The target is a HicB-like antitoxin of toxin-antitoxin system domain-containing protein.

Target sequence: MDYTVIIHDAEEGGYWVEVPALPGCFSQGESMEEALRNIEEAIAVHLDALTEEGKSAPPDIGWMVARVAVPTIQTQRTAARKRPHKV

Starting antibody Fv, numbered sequentially along each chain: VH: QVQLVQSGAEVKKPGSSVKVSCKASGGPFNTKSYSWVRQAPGQGLEYLGYIYVKLGSTNYNEKFKGRVTITADKSTSTAYMELSSLRSEDTAVYYCARSAYTEDNIFLSLDVWGQGTMVTVSS VL: DVVMTQSPLSLPVTLGQPASISCRSSQSHGFLSFFVTLNWFQQRPGQSPRRLIYKTSNRASGVPDRFSGSGSGTDFTLKISRVEAEDVGVYYCMQSSFHTATFGQGTKLEIK

Predicted starting complex, target first:
């Protein structure tokens, strides 16, 4: 079974990892390779805990990754106050 | 109720090895981790490492990498710690401790402890 | 490597009085609260350690409610509201991750 992970740069160097489908399942490592090995074990542990609590493994679904284009903000509603207001 | 029963006291010569056993009963074995912690006479607790039985994955305190090996035997529900190249400063009580996991706590918990095994290293 | 520093190392207390033990991590616990947790252990004379507190403030099963844990960031505290004779022993904080753990030096609690 595969789970999608999100890898982040850690504040003091290295990486930390989260699993969108498994809230509370995290790991970290000094290298990408270490962080990925650690999250594999953390996932296994988390799934075993769910099973022992009588819960089924959540599927890796119900989320998506998308990209959006954001225009450069030239004026805002409060920035409309920087332009002549309709008084 | 979960219990951890360790093997008996050992007296060893410098340069030899020791292997301490930790037999678990009263609960699942394969889905738990077993950690080893030592305590030199009059000193504090020192973490050595663990094994997660299901995957056989281990991690060792850097101070002891190369000298410590932690294993598990699923058929006997027994964890083992082997320490090689013994020195007099390895004289200590060696404890095994179990970690169980919950959905909101996947960290090493050491929630059940064995009675300890005295290992004396002397010439 | 993480270093866990306890204060005080020796704690003489009068029976019935409160006691407080502090534990400081050398590692910042900002986002790290998702990757590590803080535990407290008691070791009575001649006995194996036992867990008192997990996840900073949760009492383990069978632990009297006079024991409480608190803290955040790098600073954590174990409190005993009224010390009893059976509380004599050494208290250890432990920071753990999913694959390693580090103990503090211990605090010896004695009745004076």
């Amino acid at each position: 079974m595969d789970y999608t992970v999100i890898i982040h740069d850690a504040e003091e160097g290295g990486y930390w990892v989260e699993v969108p489908a498994l809230p509370g399942c995290f790991s970290q490592g000094e290298s990408m390779e270490e962080a990925l090995r650690n999250i594999e074990e953390a996932i296994a542990v988390h799934l075993d805990a769910l099973t022992e609590e009588g819960k089924s493994a959540p599927p890796d679904i119900g989320w998506m990754v998308a990209r959006v284009a954001v225009p450069t903000i030239q004026t805002q509603r409060t920035a409309a106050r920087k332009r002549p207001h309709k008084v | 109720q979960v219990q951890l029963v360790q093997s008996g006291a050992e007296v060893k010569k410098p340069g030899s090895s020791v292997k301490v056993s930790c037999k678990a009963s009263g609960g699942p074995f394969n889905t738990k981790s077993y950690s080893w912690v030592r305590q030199a006479p009059g000193q504090g607790l020192e973490y050595l490492g663990y094994i997660y039985v299901k995957l056989g994955s281990t991690n060792y305190n850097e101070k002891f990498k190369g000298r410590v090996t932690i294993t598990a035997d699923k058929s006997t529900s027994t964890a083992y710690m082997e320490l090689s190249s013994l020195r007099s400063e390895d004289t200590a009580v060696y404890y095994c401790a179990r970690s169980a996991y919950t959905e909101d706590n996947i960290f090493l918990s050491l929630d059940v402890w064995g009675q300890g095994t005295m290992v004396t290293v002397s010439s | 490597d993480v270093v866990m520093t306890q204060s005080p190392l020796s704690l003489p207390v009068t029976l019935g009085q409160p006691a407080s033990i502090s534990c400081r991590s050398s590692q910042s616990h900002g986002f790290l609260s998702f990757f590590v947790t803080l535990n407290w252990f008691q070791q009575r004379p001649g006995q194996s350690p036992r867990r008192l507190i997990y996840k900073t403030s949760n009492r383990a099963s069978g632990v009297p409610d006079r024991f409480s844990g608190s803290g955040s960031g790098t600073d954590f505290t174990l409190k005993i509201s009224r010390v009893e004779a059976e509380d004599v022993g050494v208290y250890y904080c432990m920071q753990s991750s999913f694959h390693t753990a580090t103990f503090g030096q211990g605090t010896k609690l004695e009745i004076k």

Every structure and binding effect here is predicted by computer, and none is measured in a laboratory.

## Heavy-chain Lys54→Arg

We begin in CDR-H2 with heavy-chain Lys54→Arg, which is predicted to be helpful. The starting design cannot be placed reliably on the target, whereas this variant can, with the arginine resting against the target's Asp48 and forming a salt bridge. Lysine is positive too, so the advantage probably lies in arginine's reach and its broad guanidinium group, a good match for a carboxylate. This variant becomes our baseline, the best design so far.

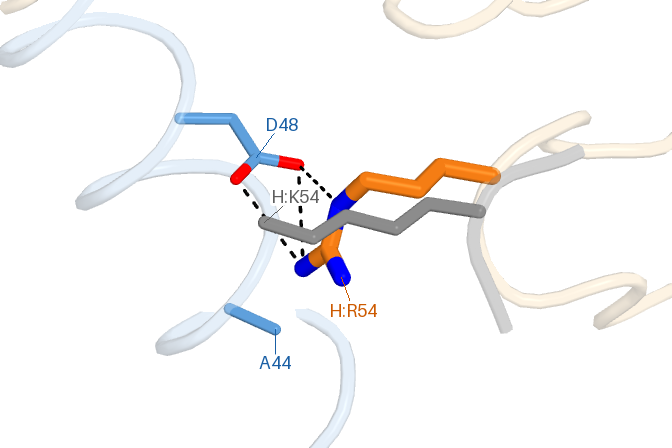
Heavy-chain Lys54→Arg beside target Ala44 and Asp48, with the old side chain gray, the new one orange and the target's residues blue. In every panel, a dashed line is a polar contact in that particular model; the text goes by what most predictions agree on, which may be fewer bonds.

## Heavy-chain Asn54 with light-chain Val34

The pair heavy-chain Arg54→Asn / light-chain Phe34→Val is predicted to be harmful. Asparagine hydrogen-bonds to the target's Asp48 but has no charge for a salt bridge. In CDR-L1, the small valine loses the contact that phenylalanine makes with the target's Phe26. Either loss could matter, and we keep the baseline.

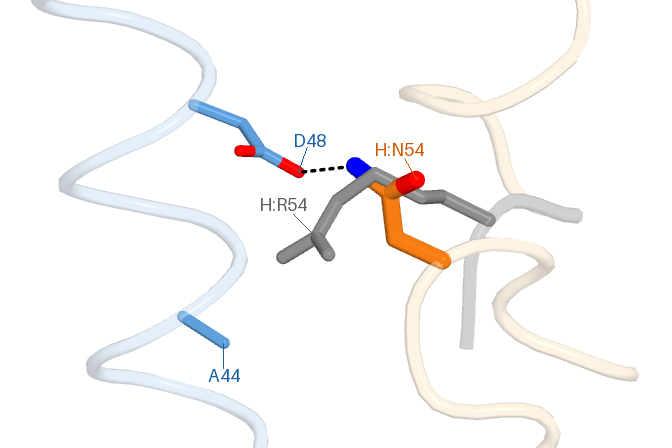
Heavy-chain Arg54→Asn with target Ala44 and Asp48.

## Light-chain His99→Asp

In CDR-L3, light-chain His99→Asp is also predicted to be harmful. Histidine lies against the target's Asn38, which the shorter aspartate only grazes, and neighboring light-chain Phe98 loses its contact with the target's Val45. The ring may help seat this part of the loop.

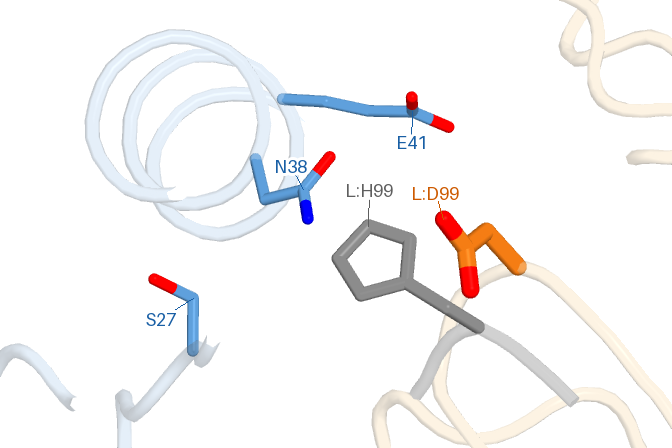
Light-chain His99→Asp near target Ser27, Asn38 and Glu41.

## Heavy-chain Tyr52→Gly

Back in CDR-H2, heavy-chain Tyr52→Gly is predicted to be severely harmful. Tyrosine does two jobs, packing against the target's Val45 and hydrogen-bonding to its Asp48. Glycine has no side chain for either, and the modelled antibody no longer finds a reliable position.

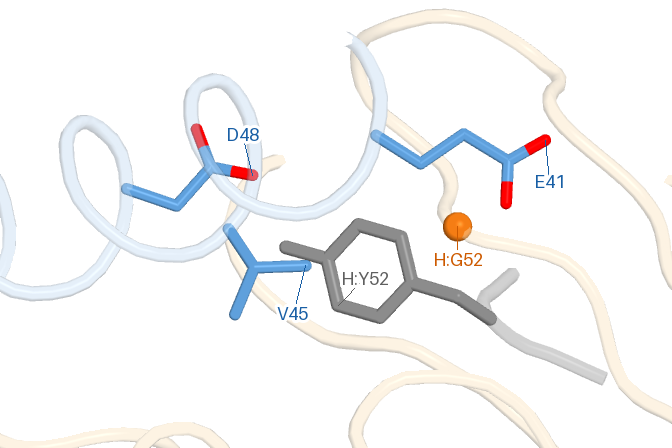
Heavy-chain Tyr52→Gly with target Glu41, Val45 and Asp48.

## Heavy-chain Thr31→Asn

Now take heavy-chain Thr31→Asn in CDR-H1, a replacement predicted to be harmful. Threonine touches the target's Asp48 and Glu52 and hydrogen-bonds to the latter. Asparagine keeps only the Asp48 contact, which suggests that engaging the target's Glu52 matters.

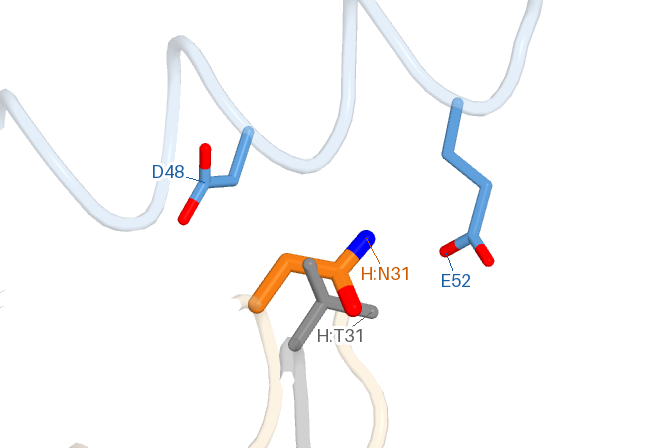
Heavy-chain Thr31→Asn beside target Asp48 and Glu52.

## Heavy-chain Ile106→Asn

Heavy-chain Ile106→Asn, in CDR-H3, is predicted to be harmless, leaving the design about level with the baseline. Isoleucine sits against the target's Cys25 and His46, while asparagine makes no lasting contact. However, heavy-chain Tyr101 gains contacts with the target's His46 and Ala49, including a hydrogen bond to the histidine, and these may compensate. The baseline keeps isoleucine.

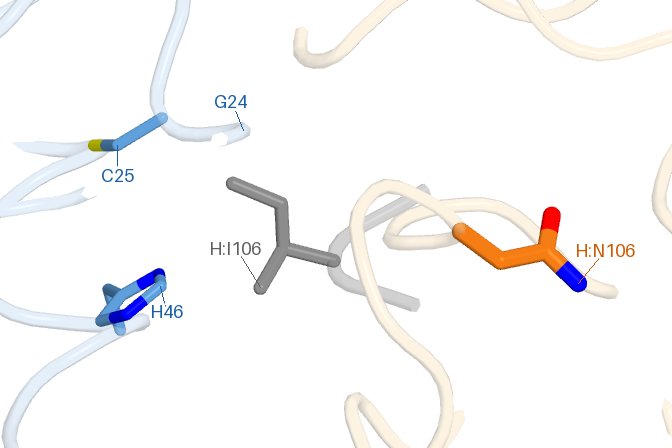
Heavy-chain Ile106→Asn near target Gly24, Cys25 and His46.

## Heavy-chain Glu103→Met

In the same loop, heavy-chain Glu103→Met is predicted to be harmful. Glutamate has mixed surroundings: it touches the target's Leu50 and forms a salt bridge with its Lys55, but lies close to its negatively charged Glu53. Methionine packs against all three and keeps a backbone hydrogen bond to target Glu53. An attraction and a repulsion vanish together, so the contacts alone do not explain the setback.

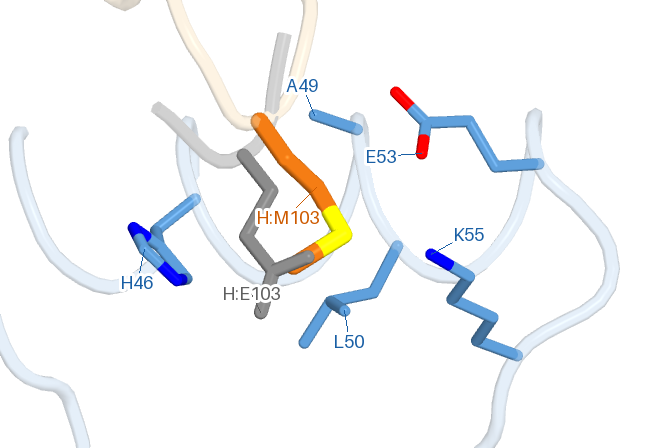
Heavy-chain Glu103→Met among target Leu50, Glu53 and Lys55.

## Heavy-chain Tyr52→Arg

We return to CDR-H2 for heavy-chain Tyr52→Arg, which is predicted to be very harmful. Arginine might seem a natural partner for the target's Asp48, yet no dependable arrangement of the complex emerges. Together with the glycine result, this suggests that the position needs tyrosine's ring against the target's Val45 as well as a polar tip.

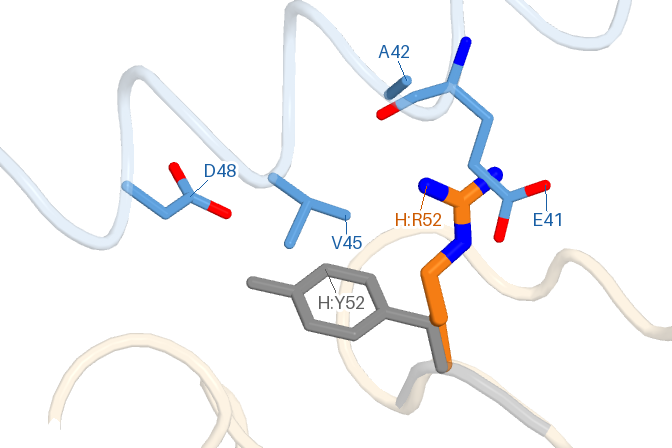
Heavy-chain Tyr52→Arg, overlaid on the baseline's pose, with target Glu41, Ala42, Val45 and Asp48.

## Heavy-chain Tyr101→Phe

Removing one hydroxyl from CDR-H3, through heavy-chain Tyr101→Phe, is predicted to be harmful. Both rings rest on the target's Val45, so the contacts offer no clear reason. Tyrosine stays.

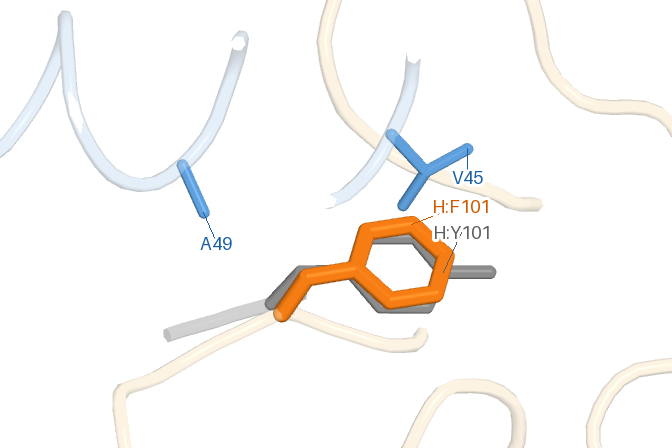
Heavy-chain Tyr101→Phe beside target Val45 and Ala49.

## Heavy-chain Gln31 with Phe102

Together, heavy-chain Thr31→Gln / Thr102→Phe are predicted to be severely harmful. In the baseline, the first threonine hydrogen-bonds to the target's Glu52, while the second, in CDR-H3, just brushes its Ala49 and Glu53. The variant has no trustworthy placement. Two larger side chains may crowd the target's helix, though we cannot separate their effects.

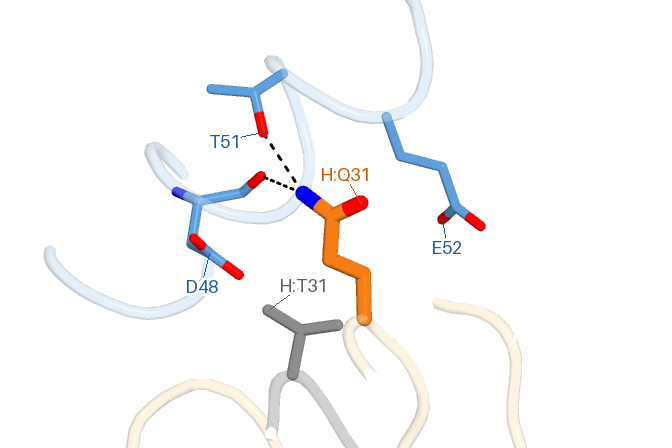
Heavy-chain Thr31→Gln with target Asp48, Thr51 and Glu52.

## Heavy-chain Leu55→Tyr

Next comes heavy-chain Leu55→Tyr in CDR-H2, and it is predicted to be harmful. Leucine leans on the target's Glu41. Tyrosine instead meets the target's Ala44 and Asp48, hydrogen-bonding to the aspartate, while heavy-chain Ile106 loses touch with target His46. The new bond apparently does not repay the lost packing.

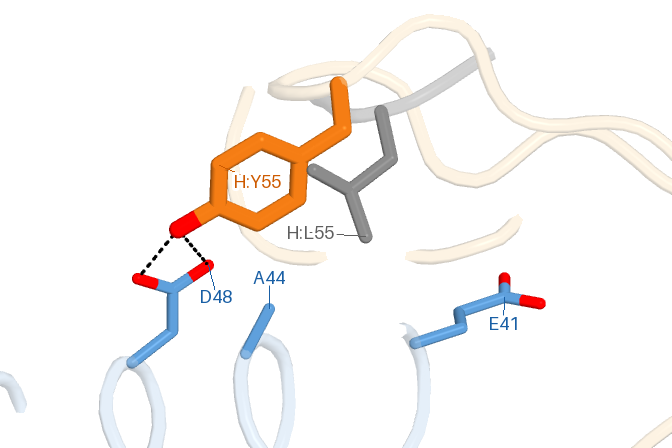
Heavy-chain Leu55→Tyr near target Glu41, Ala44 and Asp48.

## Heavy-chain Arg50 with light-chain Leu35

The combination heavy-chain Tyr50→Arg / light-chain Phe35→Leu is predicted to be helpful. In CDR-H2, a hydrogen bond to the target's Glu41 gives way to a salt bridge. In CDR-L1, leucine keeps the contacts with target Phe26 and Gln28, while light-chain Phe34 takes over the one with target Trp16. The charge pairing is a plausible contributor, but neither replacement is tested alone. Both enter the baseline.

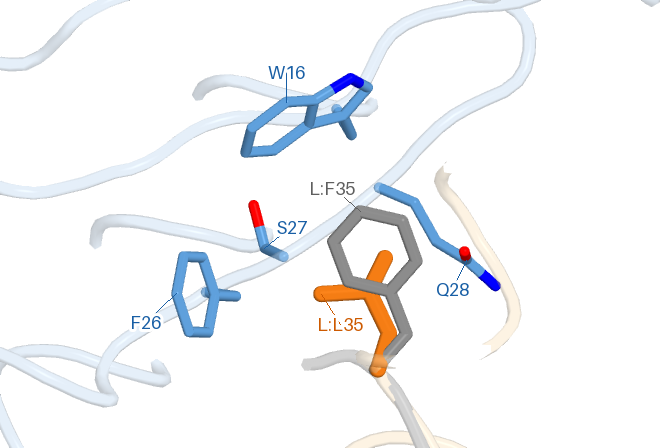
Light-chain Phe35→Leu with target Trp16, Phe26 and Gln28.

## Heavy-chain Glu103→Ser

Revisiting CDR-H3, we find that heavy-chain Glu103→Ser is predicted to be helpful. Serine gives up the salt bridge to the target's Lys55 but preserves the packing on its Leu50 and the backbone hydrogen bond to its Glu53. It also adds another hydrogen bond to that glutamate. Turning a repulsive neighbor into a partner, which methionine's side chain does not do, probably explains the gain. We carry serine forward.

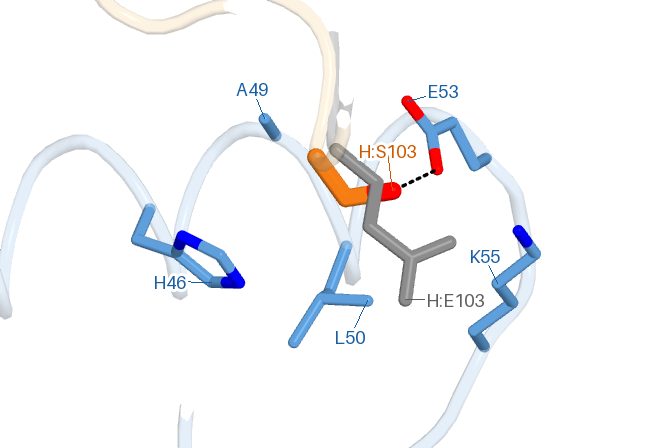
Heavy-chain Glu103→Ser among target Leu50, Glu53 and Lys55.

## Heavy-chain Pro31 with His50

Against this new baseline, heavy-chain Thr31→Pro / Arg50→His is predicted to be harmful. Proline still touches the target's Asp48 and Glu52 but lacks threonine's hydrogen bond. Histidine loses the salt bridge to target Glu41, and heavy-chain Ser57 stops packing there too. Either replacement could be responsible.

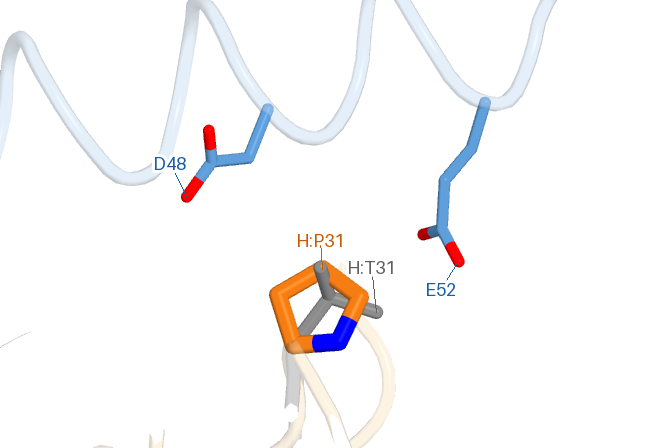
Heavy-chain Thr31→Pro beside target Asp48 and Glu52.

## Heavy-chain His50 with His55

Putting two histidines in CDR-H2, heavy-chain Arg50→His / Leu55→His, is likewise predicted to be harmful. The target's Glu41 loses both its salt bridge and its leucine contact. Heavy-chain His55 instead touches target Ala44 and hydrogen-bonds to target Asp48, much as tyrosine does there. The pattern suggests that leaving the target's Glu41 is costly, without telling us each replacement's share.

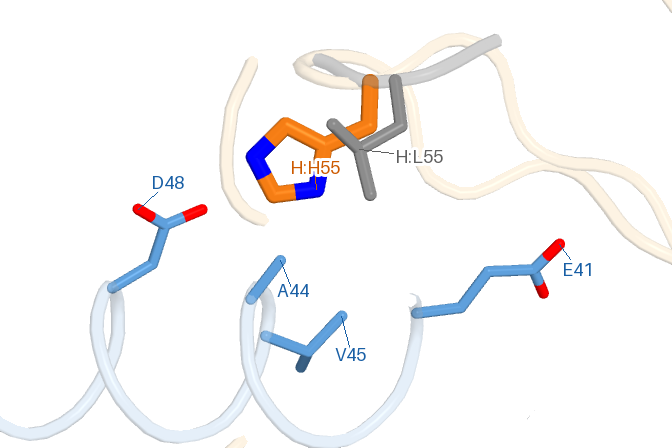
Heavy-chain Leu55→His with target Glu41, Ala44, Val45 and Asp48.

## Heavy-chain Leu55→Lys

On its own, heavy-chain Leu55→Lys is predicted to be strongly harmful. Lysine surrenders the packing on the target's Glu41 and merely skims its Glu40 and Ala44, forming no salt bridge. As with tyrosine and histidine, leucine's fit seems to be missed, although the contacts do not explain why this penalty is so large.

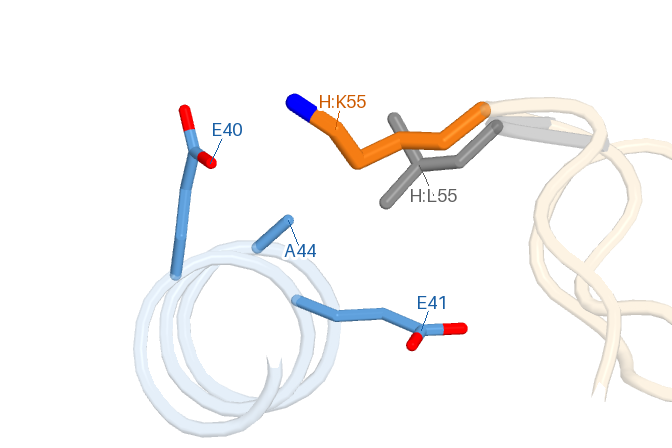
Heavy-chain Leu55→Lys near target Glu40, Glu41 and Ala44.

## The design as a whole

The best design carries heavy-chain Tyr50→Arg / Lys54→Arg / Glu103→Ser and light-chain Phe35→Leu. It is predicted to be far better than the start, though confidence in its modelled interface is only moderate.

Its sequence is: VH: QVQLVQSGAEVKKPGSSVKVSCKASGGPFNTKSYSWVRQAPGQGLEYLGRIYVRLGSTNYNEKFKGRVTITADKSTSTAYMELSSLRSEDTAVYYCARSAYTSDNIFLSLDVWGQGTMVTVSS VL: DVVMTQSPLSLPVTLGQPASISCRSSQSHGFLSFLVTLNWFQQRPGQSPRRLIYKTSNRASGVPDRFSGSGSGTDFTLKISRVEAEDVGVYYCMQSSFHTATFGQGTKLEIK

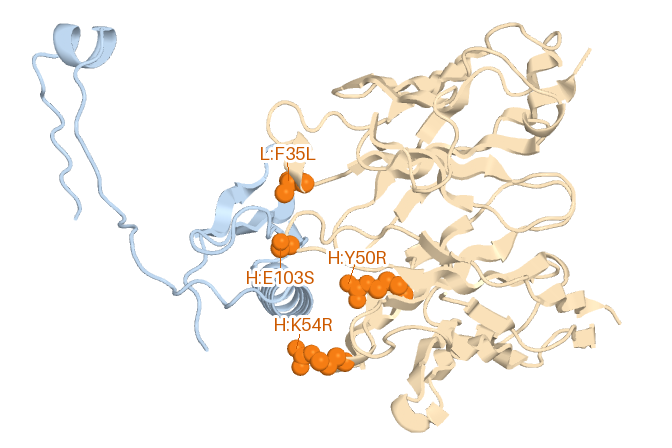
The whole complex, with the target pale blue, the antibody pale orange and the side chains that differ from the start as orange spheres.

So what does this target want? Along its acidic helix, the predictions favor well-placed arginines and hydroxyl groups. Heavy-chain Arg50 and Arg54 pair with target Glu41 and Asp48, respectively. Heavy-chain Thr31 and Lys32 engage target Glu52, and the small, neutral heavy-chain Ser103 hydrogen-bonds to target Glu53.

Between those charges, they favor aromatic and aliphatic packing: heavy-chain Tyr52 and Tyr101 on target Val45, heavy-chain Leu55 on target Glu41, and light-chain His99 on target Asn38. Light-chain Phe98 and heavy-chain Ile106 also meet target Val45, although the isoleucine's position tolerates asparagine. On the target's strands, Trp16 and Phe26 are covered by the hydrophobic group of light-chain Leu32, Phe34 and Leu35.

The predictions argue against removing the ring at heavy-chain position 52, exchanging heavy-chain Leu55 for a polar or charged residue, or placing acids at heavy-chain position 103 and light-chain position 99. Even on this acidic surface, they favor positive charge only where it reaches a partner without displacing useful packing.